# Tuning a minibinder against a pseudouridine synthase

The target was a pseudouridine synthase from Burkholderiaceae.

Target sequence: MTILLHKPVGFVSGQAEDGYEPAVTLVTGDNHWDGDRSGIRFSAQHLRTLAPAGRLDIDSTGLLVLTQDGRVAKQLIGESSDIDKEYLVRVTYGDVETEVDQHFPADLLAKLCHGLSLDDVPLKPAEVSWQNGEQLRFVLREGKKRQIRRMCELVGLHVVGLKRVRMGRVMLGALPQGQWRYLSADEGF

Starting binder: MSEAERRARRRALLREILREIRRYEDQGNELAAEAIQDMIMAMFKNPELLPDIRALLRLFQRRQ

Structure prediction before any mutation:
Amino acid sequence: MTILLHKPVGFVSGQAEDGYEPAVTLVTGDNHWDGDRSGIRFSAQHLRTLAPAGRLDIDSTGLLVLTQDGRVAKQLIGESSDIDKEYLVRVTYGDVETEVDQHFPADLLAKLCHGLSLDDVPLKPAEVSWQNGEQLRFVLREGKKRQIRRMCELVGLHVVGLKRVRMGRVMLGALPQGQWRYLSADEGF
Amino acid sequence: MSEAERRARRRALLREILREIRRYEDQGNELAAEAIQDMIMAMFKNPELLPDIRALLRLFQRRQ
Repeated sequence: MTILLHKPVGFVSGQAEDGYEPAVTLVTGDNHWDGDRSGIRFSAQHLRTLAPAGRLDIDSTGLLVLTQDGRVAKQLIGESSDIDKEYLVRVTYGDVETEVDQHFPADLLAKLCHGLSLDDVPLKPAEVSWQNGEQLRFVLREGKKRQIRRMCELVGLHVVGLKRVRMGRVMLGALPQGQWRYLSADEGF
Repeated sequence: MSEAERRARRRALLREILREIRRYEDQGNELAAEAIQDMIMAMFKNPELLPDIRALLRLFQRRQ
């Protein structure tokens, strides 16, 4: 089975660390979203050996995929995976906390799309655009450790909120924070 | 208090916190939602502050 969790902050994607609990511990009968339209009947066997397929940082929210299926894991985080991922990123620019889009230089926005390097390795091109005065939309085809936060730091932006809203063709949608649903049989990344 | 009891208390508080985040987000109040979200990180890092975090949450629960 493959599970979609809306991960809140304060949970680690993998094993427990530093007093934080694994996100998989939220996958309980009580947290099953009653809007789940997969038609899959809950079974405790569906929760055994769930592994994350794509990390989210402790301080990030949004779509976390947990799966028993090695083919899903390979598709999402395998060496040849090119699945795009979409994020909404709330930012500040120095002491500018509102209407950041009006104060942030356009040439630095262009650098977020292309021309940055992390760990001396050039990043793939990204789609980056303003969604509103304080929020950027990022679409990435890679996922280095804390990549969006490090990219933002390189151009003088500070990330105050980061939410993954899509992996491939699968949307977070109306799934509430801390709740989960099954990936439906007719869904694909 | 046992580990199991401590975990249950954290999960009950977490459930209340997430409900309030959703309520403030539905009202368009992102600043309040972000402040309440910070309580989750504090709850895990400072287990001794659980009563203080619950008291703070009650203030948000009373606001209209």

All structures and binding outcomes here were computed predictions, not measurements.

## Round 1

The binder's second helix took E to W at position 30 and A to Y at position 33, where neither original residue had consistently touched the target. The prediction flagged a possible affinity gain, and this became the baseline.

W30 lay against target R90, E134 and Q135, while Y33 grazed target T61, G161 and Q177. Elsewhere, binder L18 reached target P8, and binder E25 formed a salt bridge with target K163. The rings probably extended the buried surface, though neither could be credited alone.

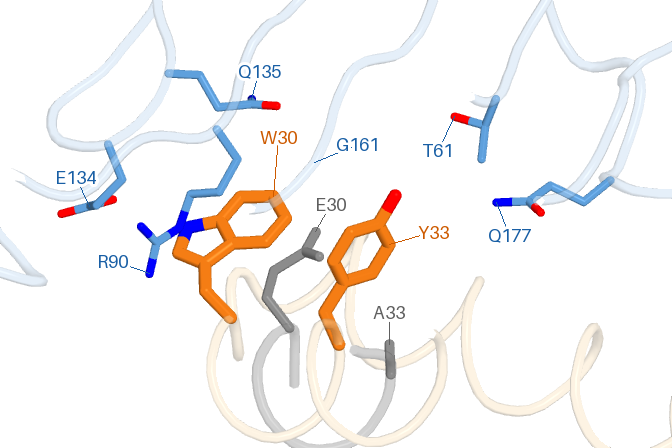
E to W at position 30 and A to Y at position 33, with old side chains gray, new ones orange, and target residues including R90, E134 and Q177 blue. Here and below, any dashes link polar atoms that lie close in one sampled model; some don't hold up in repeat predictions, and the text doesn't count them.

## Round 2

The changes were R to L at position 10, R to G at 11, L to I at 18 and K to L at 45. Both arginines had paired with target E21, and R11 had also hydrogen-bonded to target T25. L18 had touched target P8 and Q177, and K45 target Y20.

The computed binding call was a large loss, and the baseline stood. The binder could not be placed reliably, so there were no contacts to interpret. Removing salt bridges and putting glycine in a helix were both plausible causes.

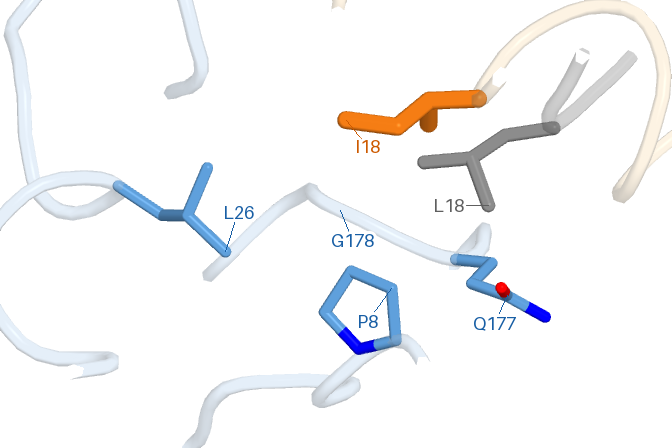
L to I at position 18, beside target P8, L26, Q177 and G178.

## Round 3

This round combined L to R at position 14 with E to D at position 34. L14 had rested on target F11, and E34 on target V160. The pair was expected to lower affinity and was dropped.

R14 kept F11 and paired with target E21, while D34 paired with target R90. However, binder R7 and R11 lost their own bridges to E21, suggesting that the new arginine competed for an occupied partner.

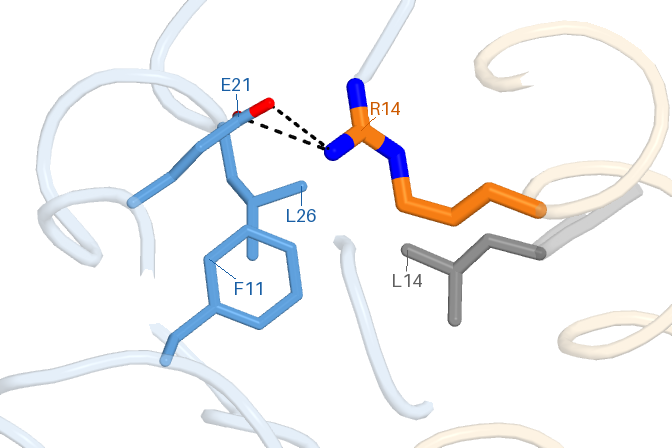
L to R at position 14, with target F11, E21 and L26.

## Round 4

Next came L to I at position 18 and F to M at position 44. The leucine had contacted target P8 and Q177, the phenylalanine target G10, F11, Y20 and E21. In the model, the pair appeared to impair binding, so the baseline stayed.

I18 kept the same partners, and M44 kept all but E21. These similar contacts did not reveal which change was responsible.

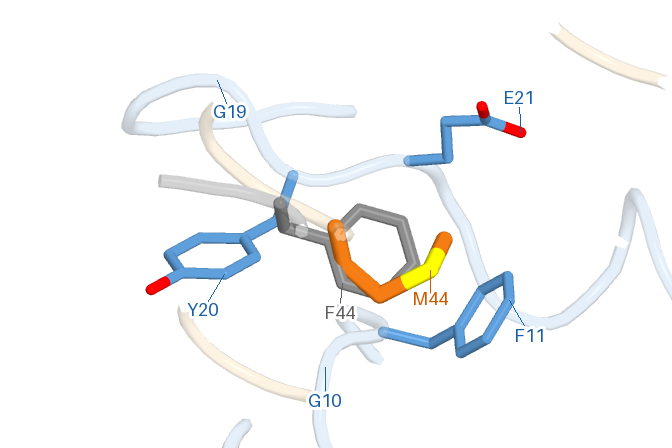
F to M at position 44, among target G10, F11, Y20 and E21.

## Round 5

A single change, L to Y at position 14, replaced the leucine lying against target F11. With it swapped in, the binder was predicted to end up much weaker, and leucine was retained.

Y14 touched target P8 and F11 and hydrogen-bonded to the target's V9 backbone. But binder R7 lost target E21, and binder R11 lost the target's T25 backbone. The larger ring may have shifted the helix, making new contacts at the expense of established ones.

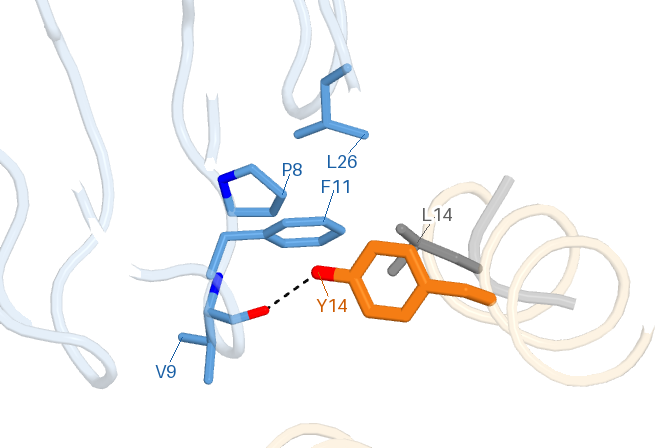
L to Y at position 14, near target P8, V9, F11 and L26.

## Round 6

R to K at position 11 came with Q to H at position 37. R11 had engaged target E21 and T25, while Q37 had touched target V9 and hydrogen-bonded to the target's V160 backbone. The mutant's predicted binding was greatly diminished, and it was set aside.

K11 found no lasting partner, and H37 kept only V9. Lysine preserved the charge but lacked arginine's broad array of hydrogen-bond donors, which probably mattered, although the lost bond at position 37 could also have contributed.

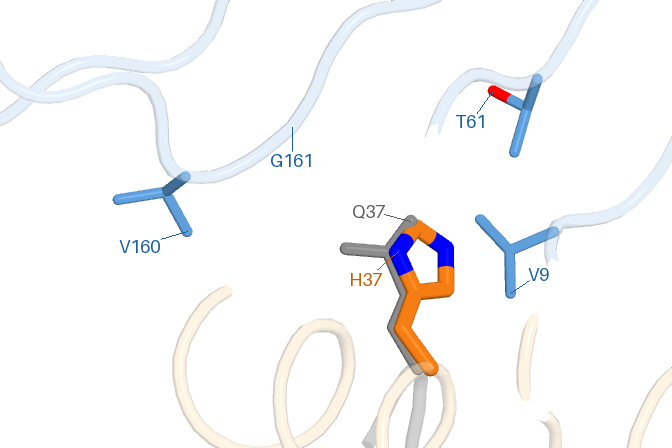
Q to H at position 37, with target V9, T61, V160 and G161.

## Round 7

R to E at position 11 reversed the charge of the residue that had held target E21 and T25. The prediction flagged a possible affinity loss, and arginine stayed.

E11 made no persistent contact, and the rest of the interface was unchanged. That pointed to the value of arginine's own interactions, perhaps compounded by repulsion from target E21.

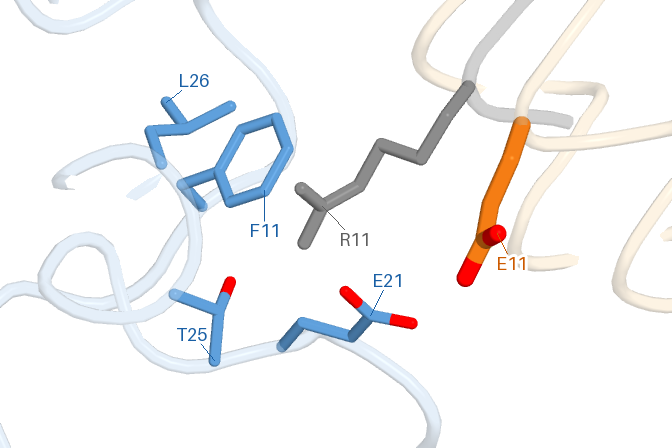
R to E at position 11, beside target F11, E21, T25 and L26.

## Round 8

Y to W at position 33 enlarged a ring that had only brushed target T61, G161 and Q177. The modelled binding call was a large loss, so tyrosine remained.

W33 settled against target G161, while binder R11 lost its bond to the target's T25 backbone. The bulkier indole may have tilted the binder, but the contacts did not explain so large a drop.

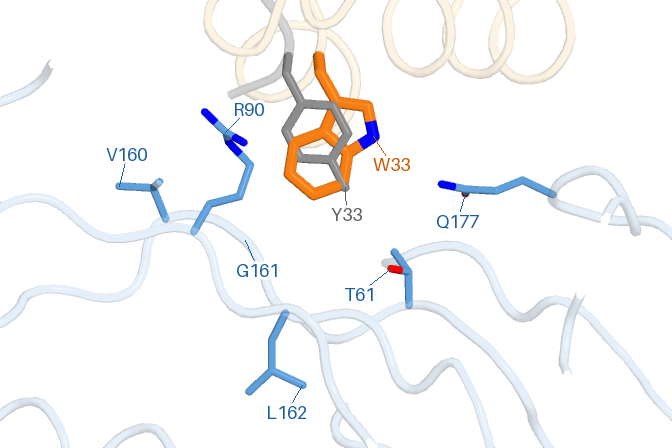
Y to W at position 33, near target T61, R90, G161 and Q177.

## Round 9

F to M at position 44 was now tried alone, replacing the ring that had met target G10, F11, Y20 and E21. It was expected to raise affinity and entered the baseline.

M44 held G10, F11 and Y20, and binder M41 gained target D59. A flexible side chain perhaps fitted this surface better than a rigid ring. Since round 4 differed only by isoleucine at position 18, that beta-branched residue was the likely cause of the earlier loss.

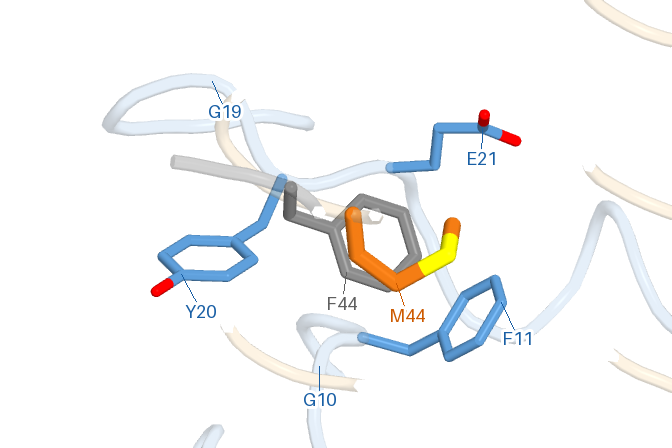
F to M at position 44, with target G10, F11, G19, Y20 and E21.

## Round 10

The changes were R to L at position 11, W to D at 30, E to Y at 34 and I to F at 40. In the baseline, these residues had contacted target T25, R90, V160 and V9, respectively. The binder came out much weaker in the prediction, and none was kept.

L11 was disengaged, although D30 paired with target R90, Y34 spread over target R90, V160 and G161, and F40 added target F11. Binder Q37 and M41 both lost contacts. The missing arginine and crowding by the new rings were possible reasons.

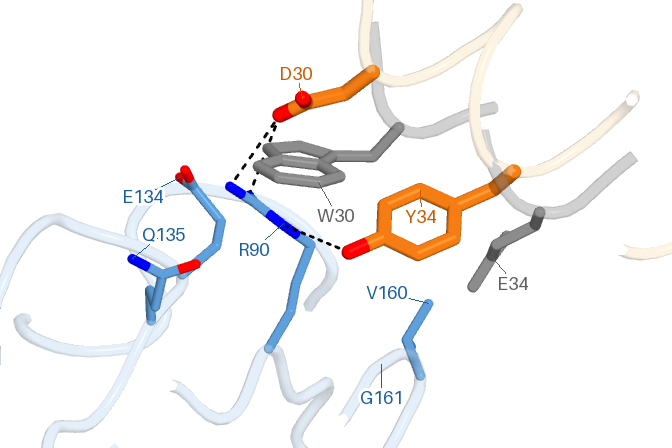
E to Y at position 34 and W to D at position 30, near target R90, E134 and V160.

## Round 11

R to K at position 15 altered a residue that had skimmed target D30 and N31. The mutant's predicted binding was enhanced, and it became the baseline.

K15 touched the same residues just as lightly, so the contacts offered no explanation.

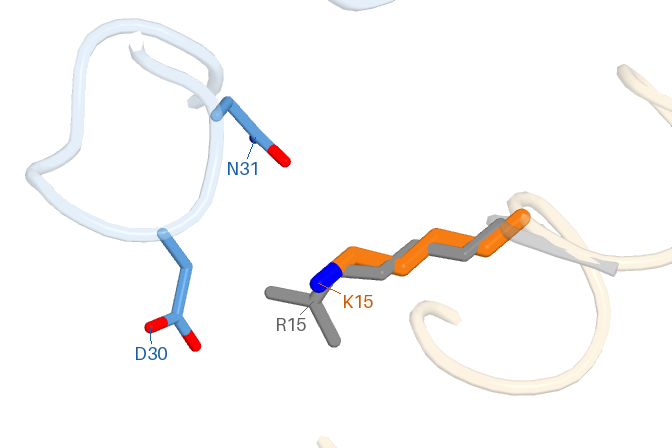
R to K at position 15, beside target D30 and N31.

## Round 12

This round made R to D at position 11, I to L at 21, W to H at 30 and Y to F at 33. R11 had engaged target F11, E21 and T25, and I21 had grazed target Q177. W30 had covered target R90, E134 and Q135, with Y33 hydrogen-bonded to that same R90. The set was flagged for a predicted affinity loss and discarded.

D11 had no stable partner, while L21 and F33 made only glancing contacts. H30 kept R90 and E134 and bonded to the target's E97 backbone. Losing R11 was again a suspect, as was removing the tyrosine hydroxyl.

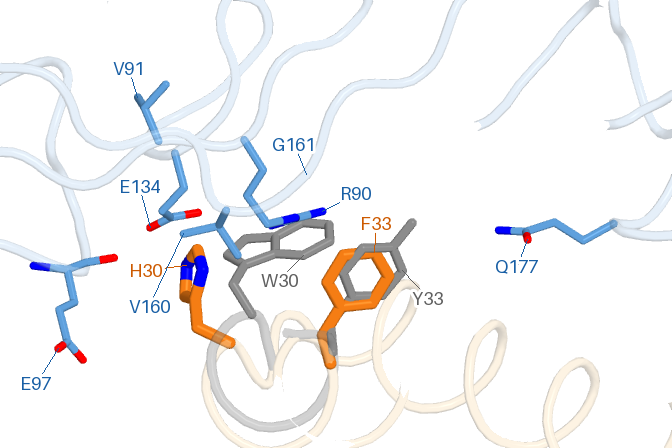
W to H at position 30 and Y to F at position 33, near target R90, E97, E134 and V160.

## Round 13

L to Q at position 18 put an amide where leucine had met target P8 and Q177. The computed call was a large loss of binding, and the baseline held.

Q18 hydrogen-bonded to the Q177 backbone but gave up P8. An amide is costly to strip of water, and the new bond probably could not repay that along with the lost nonpolar contact.

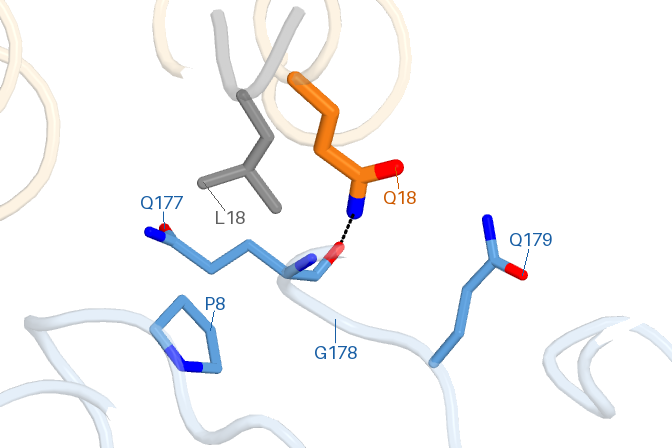
L to Q at position 18, with target P8, Q177, G178 and Q179.

## Round 14

M to A at position 44 shortened the side chain spanning target G10, F11 and Y20. This was expected to lower affinity sharply, and methionine stayed.

A44 reached only Y20. A methyl group was presumably too small to fill the space that methionine or phenylalanine had occupied.

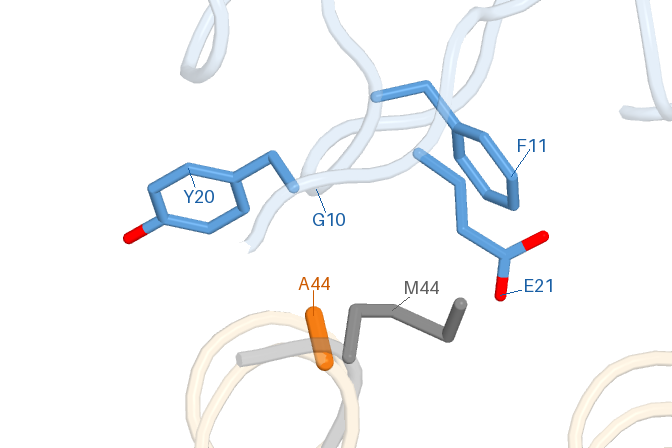
M to A at position 44, among target G10, F11, Y20 and E21.

## Round 15

S to T at position 2 changed a loop residue with no regular target partner. It appeared to have essentially no effect on predicted binding, and the baseline was unchanged.

T2 also stayed clear of the target, which likely explained the indifference.

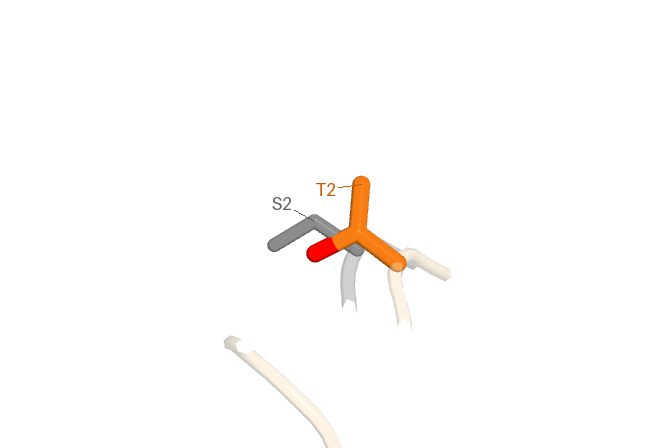
S to T at position 2, with no target residue near enough to draw.

## Round 16

R to A at position 63 trimmed a third-helix residue that had not engaged the target. With alanine swapped in, the design was predicted to bind much like the baseline, which was retained.

A63 was equally uninvolved, consistent with a position outside the interface.

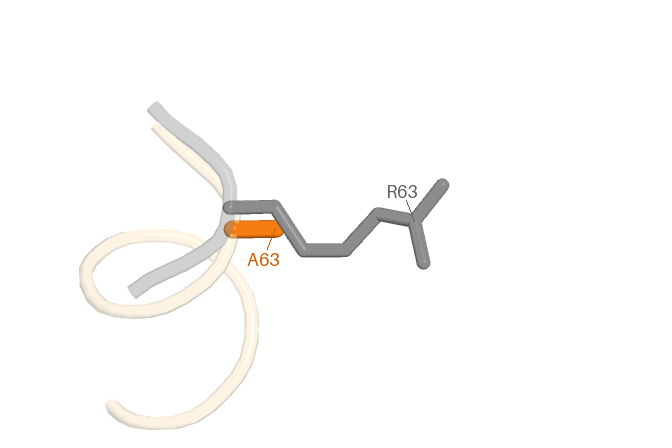
R to A at position 63, too far from the target for any of its residues to appear.

## Round 17

The changes were S to T at position 2, I to M at 17, I to S at 21 and E to D at 34. S2 and I17 had lacked lasting target contacts, I21 had brushed target Q177, and E34 had touched target V160 and hydrogen-bonded to target H158. The mutant's modelled binding was enhanced, and all four changes were kept.

D34 formed a salt bridge with target R90, while the other three stayed off the target. Binder K15 now paired with target D30 and binder Y33 bonded to target Q177, though binder W30 and Q37 lost some contacts. The new polar pairings may have helped, but aspartate was never tested alone and had made the same bridge in round 3, where predicted binding fell.

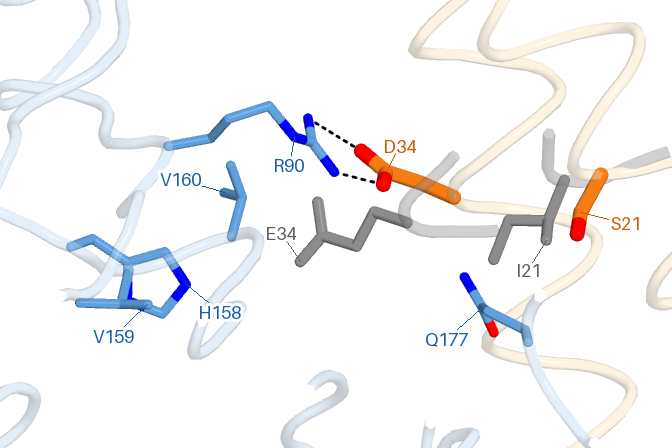
E to D at position 34 and I to S at position 21, with target R90, H158, V160 and Q177.

## The resulting design

The round 17 design was the best overall, with a confidently modelled interface and far better predicted binding than the start.

Final binder: MTEAERRARRRALLKEMLRESRRYEDQGNWLAYDAIQDMIMAMMKNPELLPDIRALLRLFQRRQ

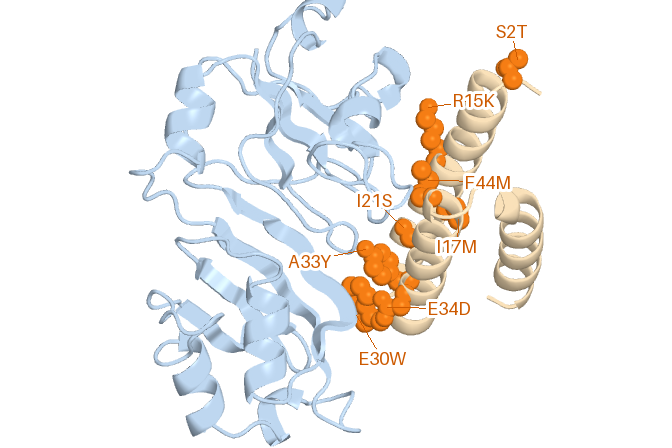
The whole final complex, with the target pale blue, the binder pale orange and side chains that differ from the start as orange spheres.

## What this target wants

The predictions favored a nonpolar center, with binder L14, L18, I40, M41 and M44 covering the target's P8 to F11 loop and Y20. Shape seemed to matter as much as hydrophobicity. Methionine beat phenylalanine and alanine at position 44, leucine beat isoleucine and glutamine at 18, and leucine beat tyrosine at 14.

Around that center, they favored complementary charges, especially arginine at binder position 11 facing target E21 and T25. Every variant that replaced it fared worse. The best model also paired binder R7 and R10 with target E21, binder K15 with target D30, and binder E25 with target K163. Near target R90 and Q177, the preferred binder combination was W30, Y33 and D34, although each arrived alongside other changes.

The predictions argued against tryptophan at position 33, a polar residue at 18 and a tiny one at 44. They also warned against trusting a new hydrogen bond or salt bridge when it came at the cost of established contacts.